# Editing a minibinder against a Vibrio DUF4174 protein

The target is a DUF4174 domain-containing protein from Vibrio, possibly just one domain of it.

Target sequence: MKHIILFLLISVFTLPSWADNLLLFINSDDQLQQQQVNVFNHLLFEEKIRGYETVYIIDLAQEQRPFRGEAEYIHDDQGFYSAKYLPTQTPQVMVVGRQGVRQSYRLTDFLGHYLPPSAKEFP

Starting binder, 72 residues: SEFAERVKKYYEEDLKNEDYPDLVLGLILLLLEDGDEESVELAEEIFEEYKERYPDRSGEGLAEKMKKKKKN

Modelled complex:
Amino acid sequence: MKHIILFLLISVFTLPSWADNLLLFINSDDQLQQQQVNVFNHLLFEEKIRGYETVYIIDLAQEQRPFRGEAEYIHDDQGFYSAKYLPTQTPQVMVVGRQGVRQSYRLTDFLGHYLPPSAKEFP
Amino acid sequence: SEFAERVKKYYEEDLKNEDYPDLVLGLILLLLEDGDEESVELAEEIFEEYKERYPDRSGEGLAEKMKKKKKN
Repeated sequence: MKHIILFLLISVFTLPSWADNLLLFINSDDQLQQQQVNVFNHLLFEEKIRGYETVYIIDLAQEQRPFRGEAEYIHDDQGFYSAKYLPTQTPQVMVVGRQGVRQSYRLTDFLGHYLPPSAKEFP
Repeated sequence: SEFAERVKKYYEEDLKNEDYPDLVLGLILLLLEDGDEESVELAEEIFEEYKERYPDRSGEGLAEKMKKKKKN
């Protein structure tokens, strides 16, 4: 009996999702945001942004726009994702785990971690 | 700032001698959103180079945003 309980507890602890989802909220009615997203898309294509289970681009624009890239595109015309995650700005990045939003960033701050290190960081 | 230095390195090493106008424009806009004095100055410098390399591309929305940041 005790060994069965311990085995079940170990099994529960061996199911951590180490792959969070990445959500990028944008408004593609703003042409300037379309250009900012190009940097995100390029870093994702180069696999510099990696380690997430699924990467979503959630577009809050009134009209759906063509999308090319590695991320899963969602046109949030019904407001479901906005109501669930409550983004406060666009573009905004959220790291989402099983318990909800773990971290939230302006796109600028998020991307700064994935650009090449500056010369000051190397001797 | 750290963000400006990272963008400058990425641009100079990976983009300046390549043909990625949409990516360069995206970096300019990210620098303006960052808003730090170094970032805005770098955005202006890269935008002048962008206009010389890509004179047929539209930059009117970006030019207006650059003017707004300059006044702040």

The site on the target includes a helical stretch bearing Leu32, Gln35, Gln36, Val39 and His42, the strand residue Arg106, helical Thr108 to Gly112, and a loop running from Leu115 toward Lys120. The binder approaches with its first two helices. All structures and outcomes here are computed, not measured.

Each mutant edits the best binder so far, called the incumbent, and its edits carry forward only if it comes out ahead in the prediction.

1. What happens with Arg6 to Pro and Val7 to Asn in helix 1, plus Leu25 to Met in helix 2? Result: predicted affinity falls sharply. In the incumbent, Arg6 hydrogen-bonds to the backbone of target Leu115, Val7 grazes that leucine, and Leu25 rests on target Gln35. The mutant cannot be placed reliably. Proline may disrupt helix 1, although its effect is not isolated.

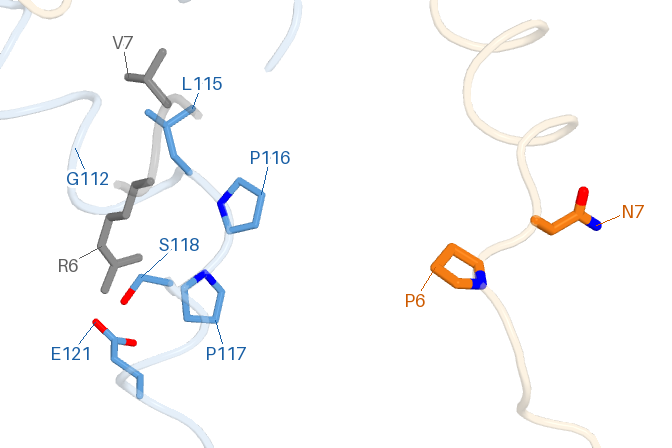
Arg6 to Pro and Val7 to Asn, overlaid on the earlier pose, with old side chains gray, new ones orange, and target residues including Leu115 and Pro117 blue. Dashes in these pictures mark polar contacts in a single prediction; only those that persist from model to model count as bonds in the text.

2. How does the binder fare with Glu5 to Asp and Arg6 to Lys in helix 1, plus Gly61 to Val in helix 4? Result: it comes out ahead in the prediction and becomes the incumbent. Asp5 keeps the salt bridge to target Lys120. Lys6 moves the backbone hydrogen bond from target Leu115 to Gly112 and pairs with target Glu121, while Val61 makes no lasting contact. The new charge pair may help, but the credit belongs to the set.

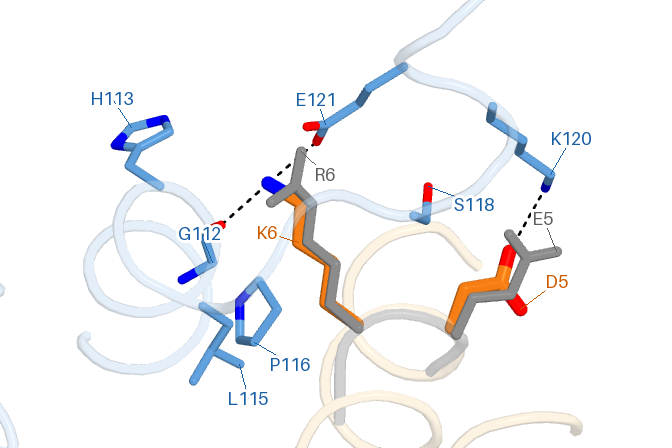
Arg6 to Lys and Glu5 to Asp beside target Gly112, Leu115, Lys120 and Glu121.

3. What does Lys9 to Val do in helix 1? Result: computed binding goes up, and Val9 stays. A hydrogen bond to the backbone of target Pro117 gives way to glancing contact along Pro116 to Ala119. Contacts alone do not explain the gain; perhaps an uncharged side chain suits this proline-rich loop.

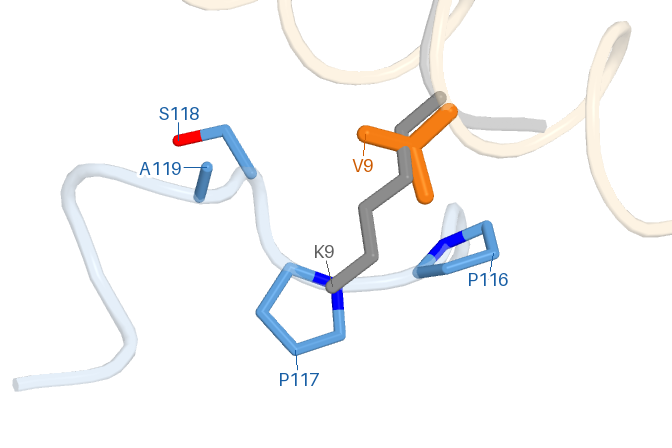
Lys9 to Val beside target Pro116 through Ala119.

4. What follows from Tyr20 to Ala in a loop, with Leu29 to Glu and Leu30 to Ala in helix 2? Result: a much poorer predicted binder. Ala20 loses target His42, and Glu29 keeps target Leu32 and Gln36 but loses Gln35. Leu30 nestles among target Gln36, Val39, Leu107 and Thr108, a patch Ala30 scarcely reaches. Lost hydrophobic packing is a likely cause.

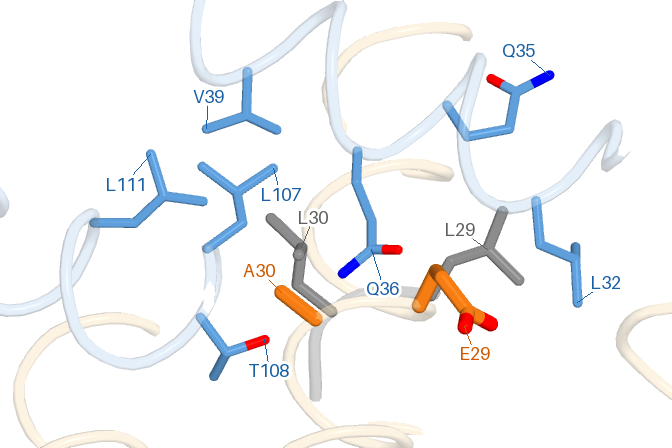
Leu29 to Glu and Leu30 to Ala near target Leu32, Gln36, Val39 and Thr108.

5. Does Glu2 to Gly, early in helix 1, matter? Result: it is predicted to be neutral, so Glu2 remains. Glycine removes a negative charge near target Glu121 and makes no stable contact itself, suggesting that the repulsion costs little.

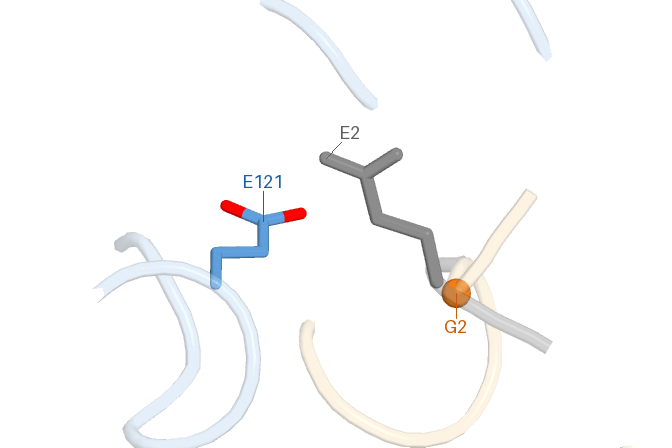
Glu2 to Gly near target Glu121.

6. What about Tyr20 to Phe, Leu25 to His and Leu30 to His? Result: the mutant comes out far behind in the prediction. No dependable pose replaces the one in which Tyr20 meets target His42, Leu25 meets target Gln35, and Leu30 fills the patch around target Val39. Polar histidines may be poor substitutes for these leucines.

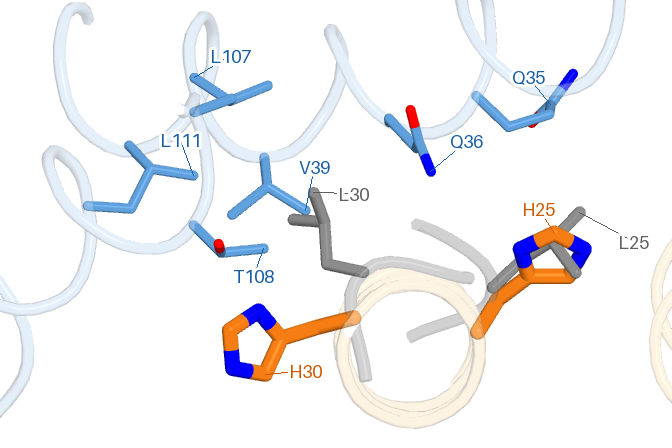
Leu30 to His and Leu25 to His, overlaid on the earlier pose, near target Gln35, Val39 and Leu107.

7. How does Leu23 to Ala in helix 2 turn out? Result: predicted affinity holds about level, and the incumbent stands. Alanine keeps target His42 but loses Val39. Meanwhile binder Tyr10 gains packing with target Leu43 and a hydrogen bond to target Glu46, which may compensate.

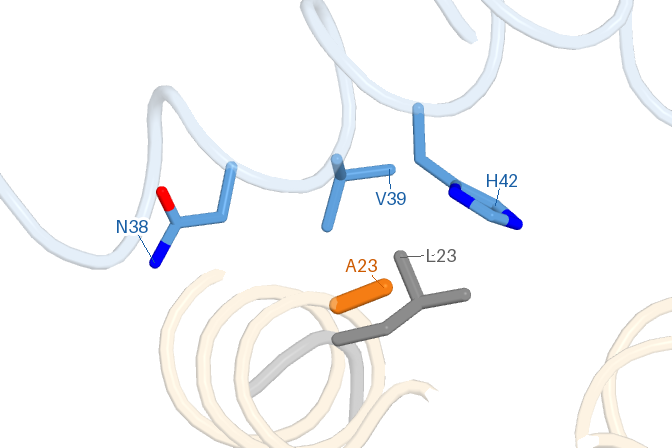
Leu23 to Ala beside target Asn38, Val39 and His42.

8. And Leu29 to Ala, further along that helix? Result: the edit is predicted to be beneficial and is kept. Ala29 gives up target Gln35 but still touches Leu32 and Gln36, its backbone still hydrogen-bonded to the latter. Binder Leu30, Glu33 and Val61 now reach target Leu111, Thr108 and Gln31, respectively. A smaller side chain plausibly lets the surfaces settle closer.

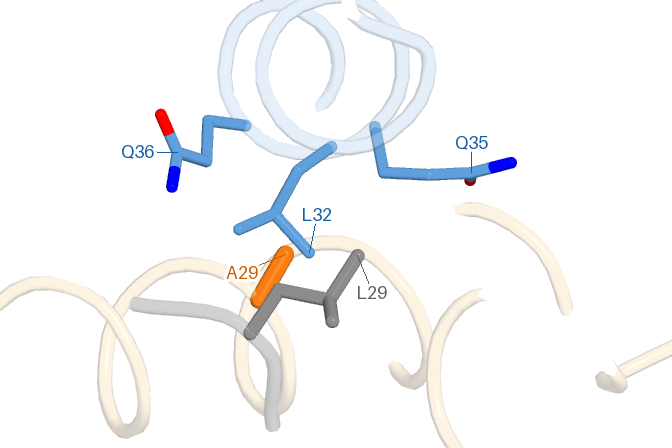
Leu29 to Ala beside target Leu32, Gln35 and Gln36.

9. What do Gly26 to Ala and Leu30 to Tyr do in helix 2? Result: computed binding goes down steeply. In the incumbent, Gly26 skims target Gln35, Gln36 and Val39, while Leu30 fits against target Val39, Leu107 and Leu111. The mutant's placement is uncertain. Added bulk at either position could crowd the interface.

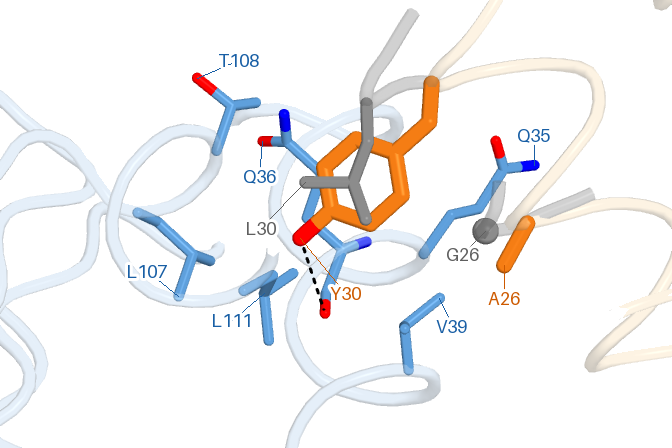
Leu30 to Tyr and Gly26 to Ala, overlaid on the earlier pose, near target Gln36, Val39 and Leu111.

10. What comes of Phe3 to Gly in helix 1 with Val61 to Ile in helix 4? Result: the pair is predicted to be strongly deleterious. The Phe3 ring covers target Thr108, Gly112 and Leu115, all lost with glycine, and Ile61 only brushes target Gln31, where valine sits firmly. Removing the ring seems the likelier cause, though neither edit is tested alone.

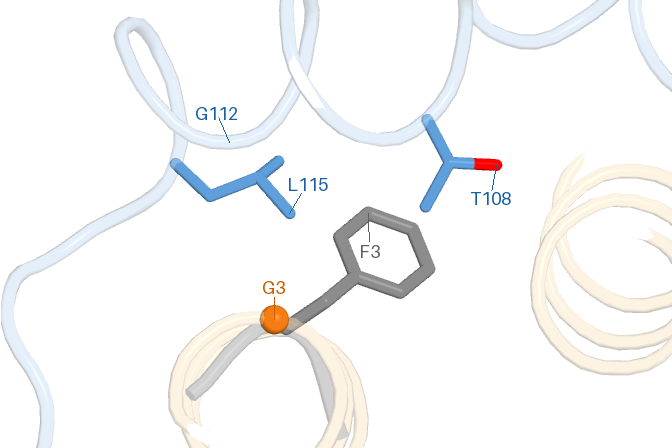
Phe3 to Gly beside target Thr108, Gly112 and Leu115.

11. How about Asp14 to Glu, Asp34 to Glu and Leu62 to Thr, in helices 1, 2 and 4? Result: predicted affinity rises, and all three carry forward. Where Asp14 grazes target Pro116, the longer Glu14 forms a salt bridge with target Lys48. Glu34 keeps the bridge to target Arg106 and adds a hydrogen bond to Thr108, although it nears the target's negative Asp109. Position 62 stays in faint contact with target Leu32. The glutamates' extra reach may contribute.

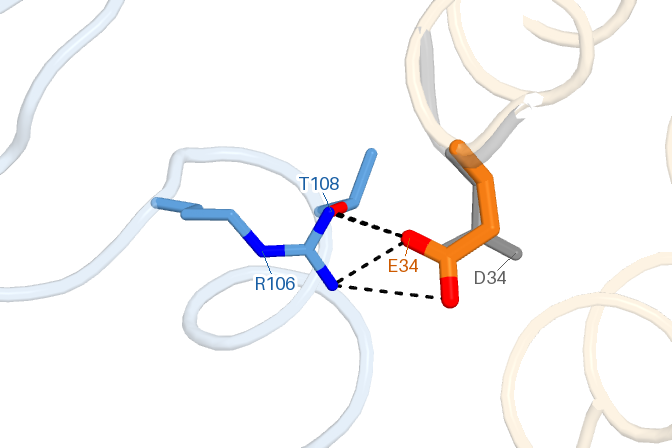
Asp34 to Glu beside target Arg106 and Thr108.

12. What happens with Glu33 to Ala in helix 2 and Met66 to Ile in helix 4? Result: this is a better predicted binder and the new incumbent. Ala33 trades packing against target Thr108 for light contact with Gln36, Arg106 and Thr108. Neither residue at binder position 66 steadily engages the target. These contacts leave the gain unexplained.

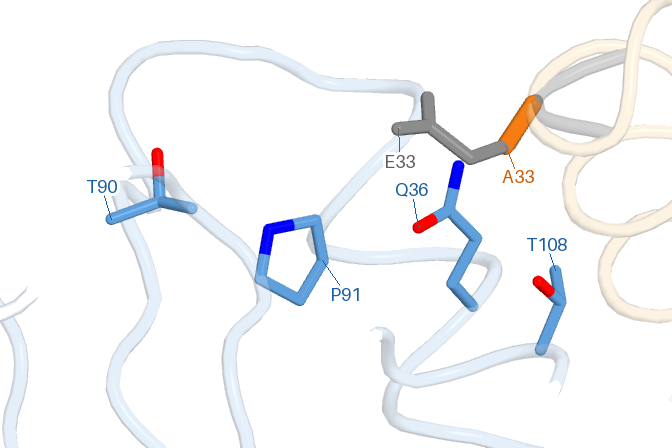
Glu33 to Ala near target Gln36, Thr90, Pro91 and Thr108.

13. Where do Glu2 to Pro, Leu23 to Met and Leu25 to Ala lead? Result: the mutant comes out behind in the prediction. Pro2 removes the charge near target Glu121. Met23 keeps target His42 and exchanges Asn38 for Val39 and Leu43, while Ala25 largely lets go of target Gln35. That lost packing, or proline's backbone constraint, may outweigh the new contacts.

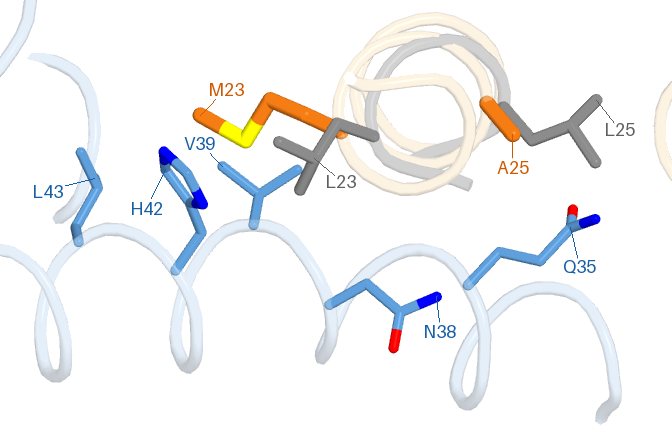
Leu23 to Met and Leu25 to Ala near target Gln35, Val39, His42 and Leu43.

14. What if helix 1 takes Asp5 to Lys, Val9 to Ile and Tyr10 to Phe? Result: computed binding is essentially unchanged, and the edits are dropped. Lys5 loses faint contacts with target Ser118 and Lys120. Ile9 still meets target Pro116, and Phe10 still covers target Leu115 and Pro116, suggesting that the ring matters more than its hydroxyl.

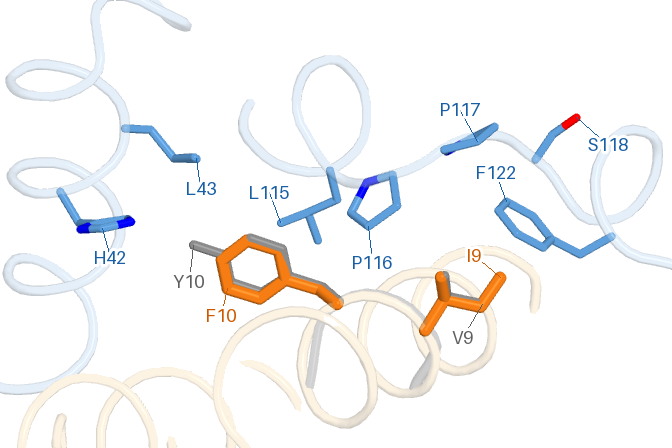
Tyr10 to Phe and Val9 to Ile near target Leu115, Pro116 and Ser118.

15. What does changing Glu34 to Asp do on its own? Result: it is predicted to be neutral, so Glu34 stays. The salt bridge to target Arg106 survives, while both the hydrogen bond to Thr108 and the closeness to Asp109 disappear. These effects may cancel, casting doubt on Glu34 as the source of mutant 11's gain.

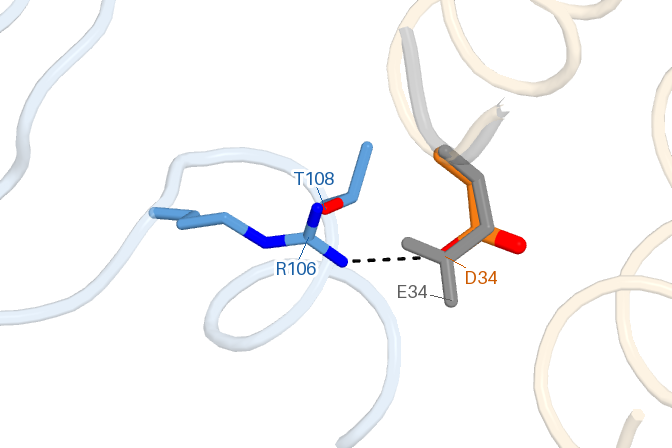
Glu34 to Asp beside target Arg106 and Thr108.

16. How does helix 2 take Gly26 to Trp? Result: predicted affinity falls a long way. Glycine lies next to target Gln35, Gln36 and Val39, whereas tryptophan lands on target Leu115 in a different binding pose. The original arrangement probably has no room for the ring.

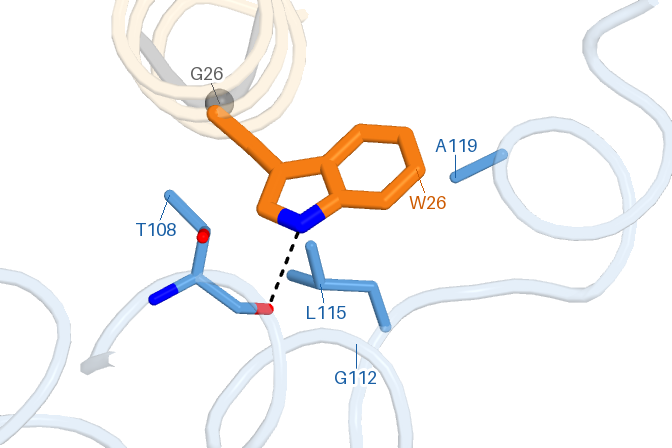
Gly26 to Trp, with the old binder overlaid on the new pose, near target Thr108, Gly112, Leu115 and Ala119.

17. What is the effect of Val9 to Ala? Result: the mutant comes out about even in the prediction, and Val9 remains. Packing against target Pro116 and Ser118 dwindles to a light touch on Pro117 and Ser118. Mutant 3 may therefore owe more to removing lysine than to valine's fit.

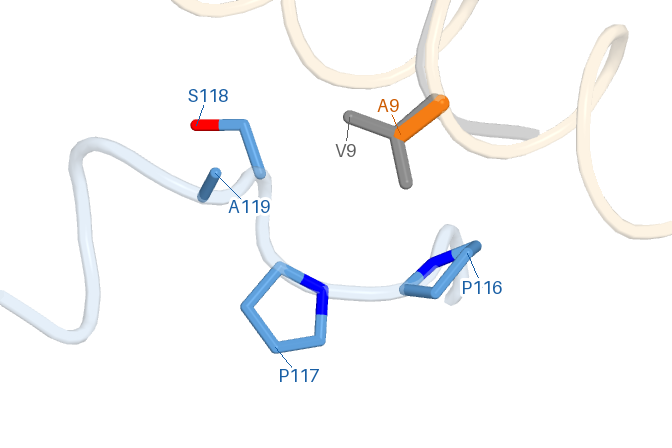
Val9 to Ala beside target Pro116 through Ala119.

18. What does Glu34 to Tyr bring? Result: computed binding hardly moves, and the incumbent stands. Tyrosine gives up the salt bridge to target Arg106 and leans on Thr108 instead of hydrogen-bonding to it. That packing, with relief from target Asp109's like charge, may balance the loss.

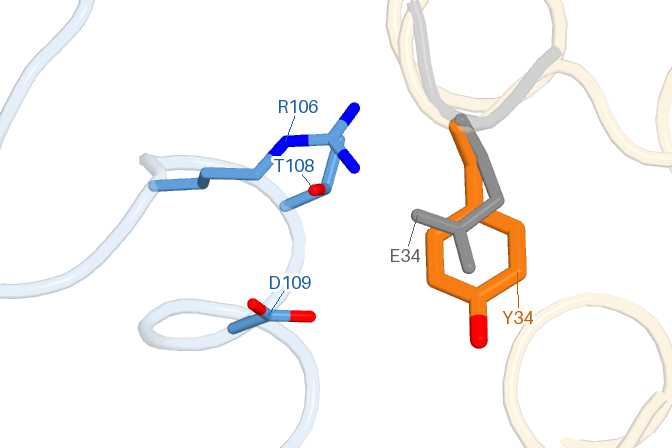
Glu34 to Tyr beside target Arg106, Thr108 and Asp109.

The best design overall is mutant 12, a far better predicted binder than the start, with a confidently modelled interface. Its accumulated edits give Asp5, Lys6, Val9, Glu14, Ala29, Ala33, Glu34, Val61, Thr62 and Ile66.

Final sequence: SEFADKVKVYYEEELKNEDYPDLVLGLIALLLAEGDEESVELAEEIFEEYKERYPDRSGEVTAEKIKKKKKN

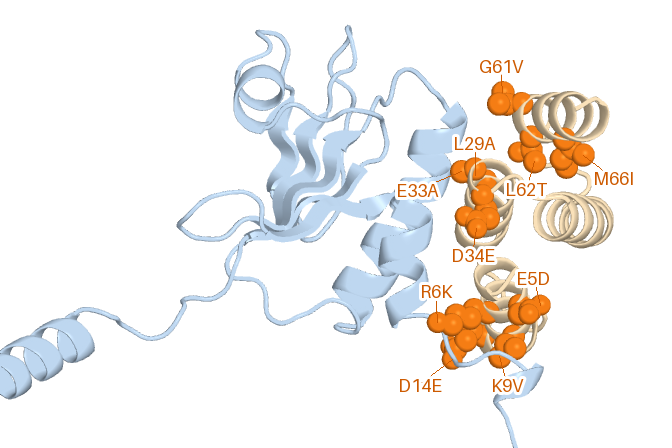
The final complex, with the target pale blue, the binder pale orange, and side chains that differ from the start as orange spheres.

What does this target want from a binder? The predictions favor hydrophobic anchors beside small residues. On helix 2, Leu30 fills the patch formed by target Val39, Leu107 and Leu111, supported by Leu25 on target Gln35 and Leu27 on target Val39. Binder Gly26 and Ala29 appear to allow a close approach. On helix 1, aromatic rings at positions 3 and 10 cover target Gly112, Leu115 and Pro116, Lys6 hydrogen-bonds to the target backbone, and position 9 favors an uncharged aliphatic residue over lysine. On helix 4, Val61 and Lys65 rest against target Leu32. Binder positions 2, 23 and 34 tolerate some change.

The predictions argue most directly against bulk at position 26, and against leucine where alanine fits at 29. They also disfavor replacing Leu25 or Leu30, removing the Phe3 ring, and placing proline in helix 1, although those warnings all rest on mutants with several edits.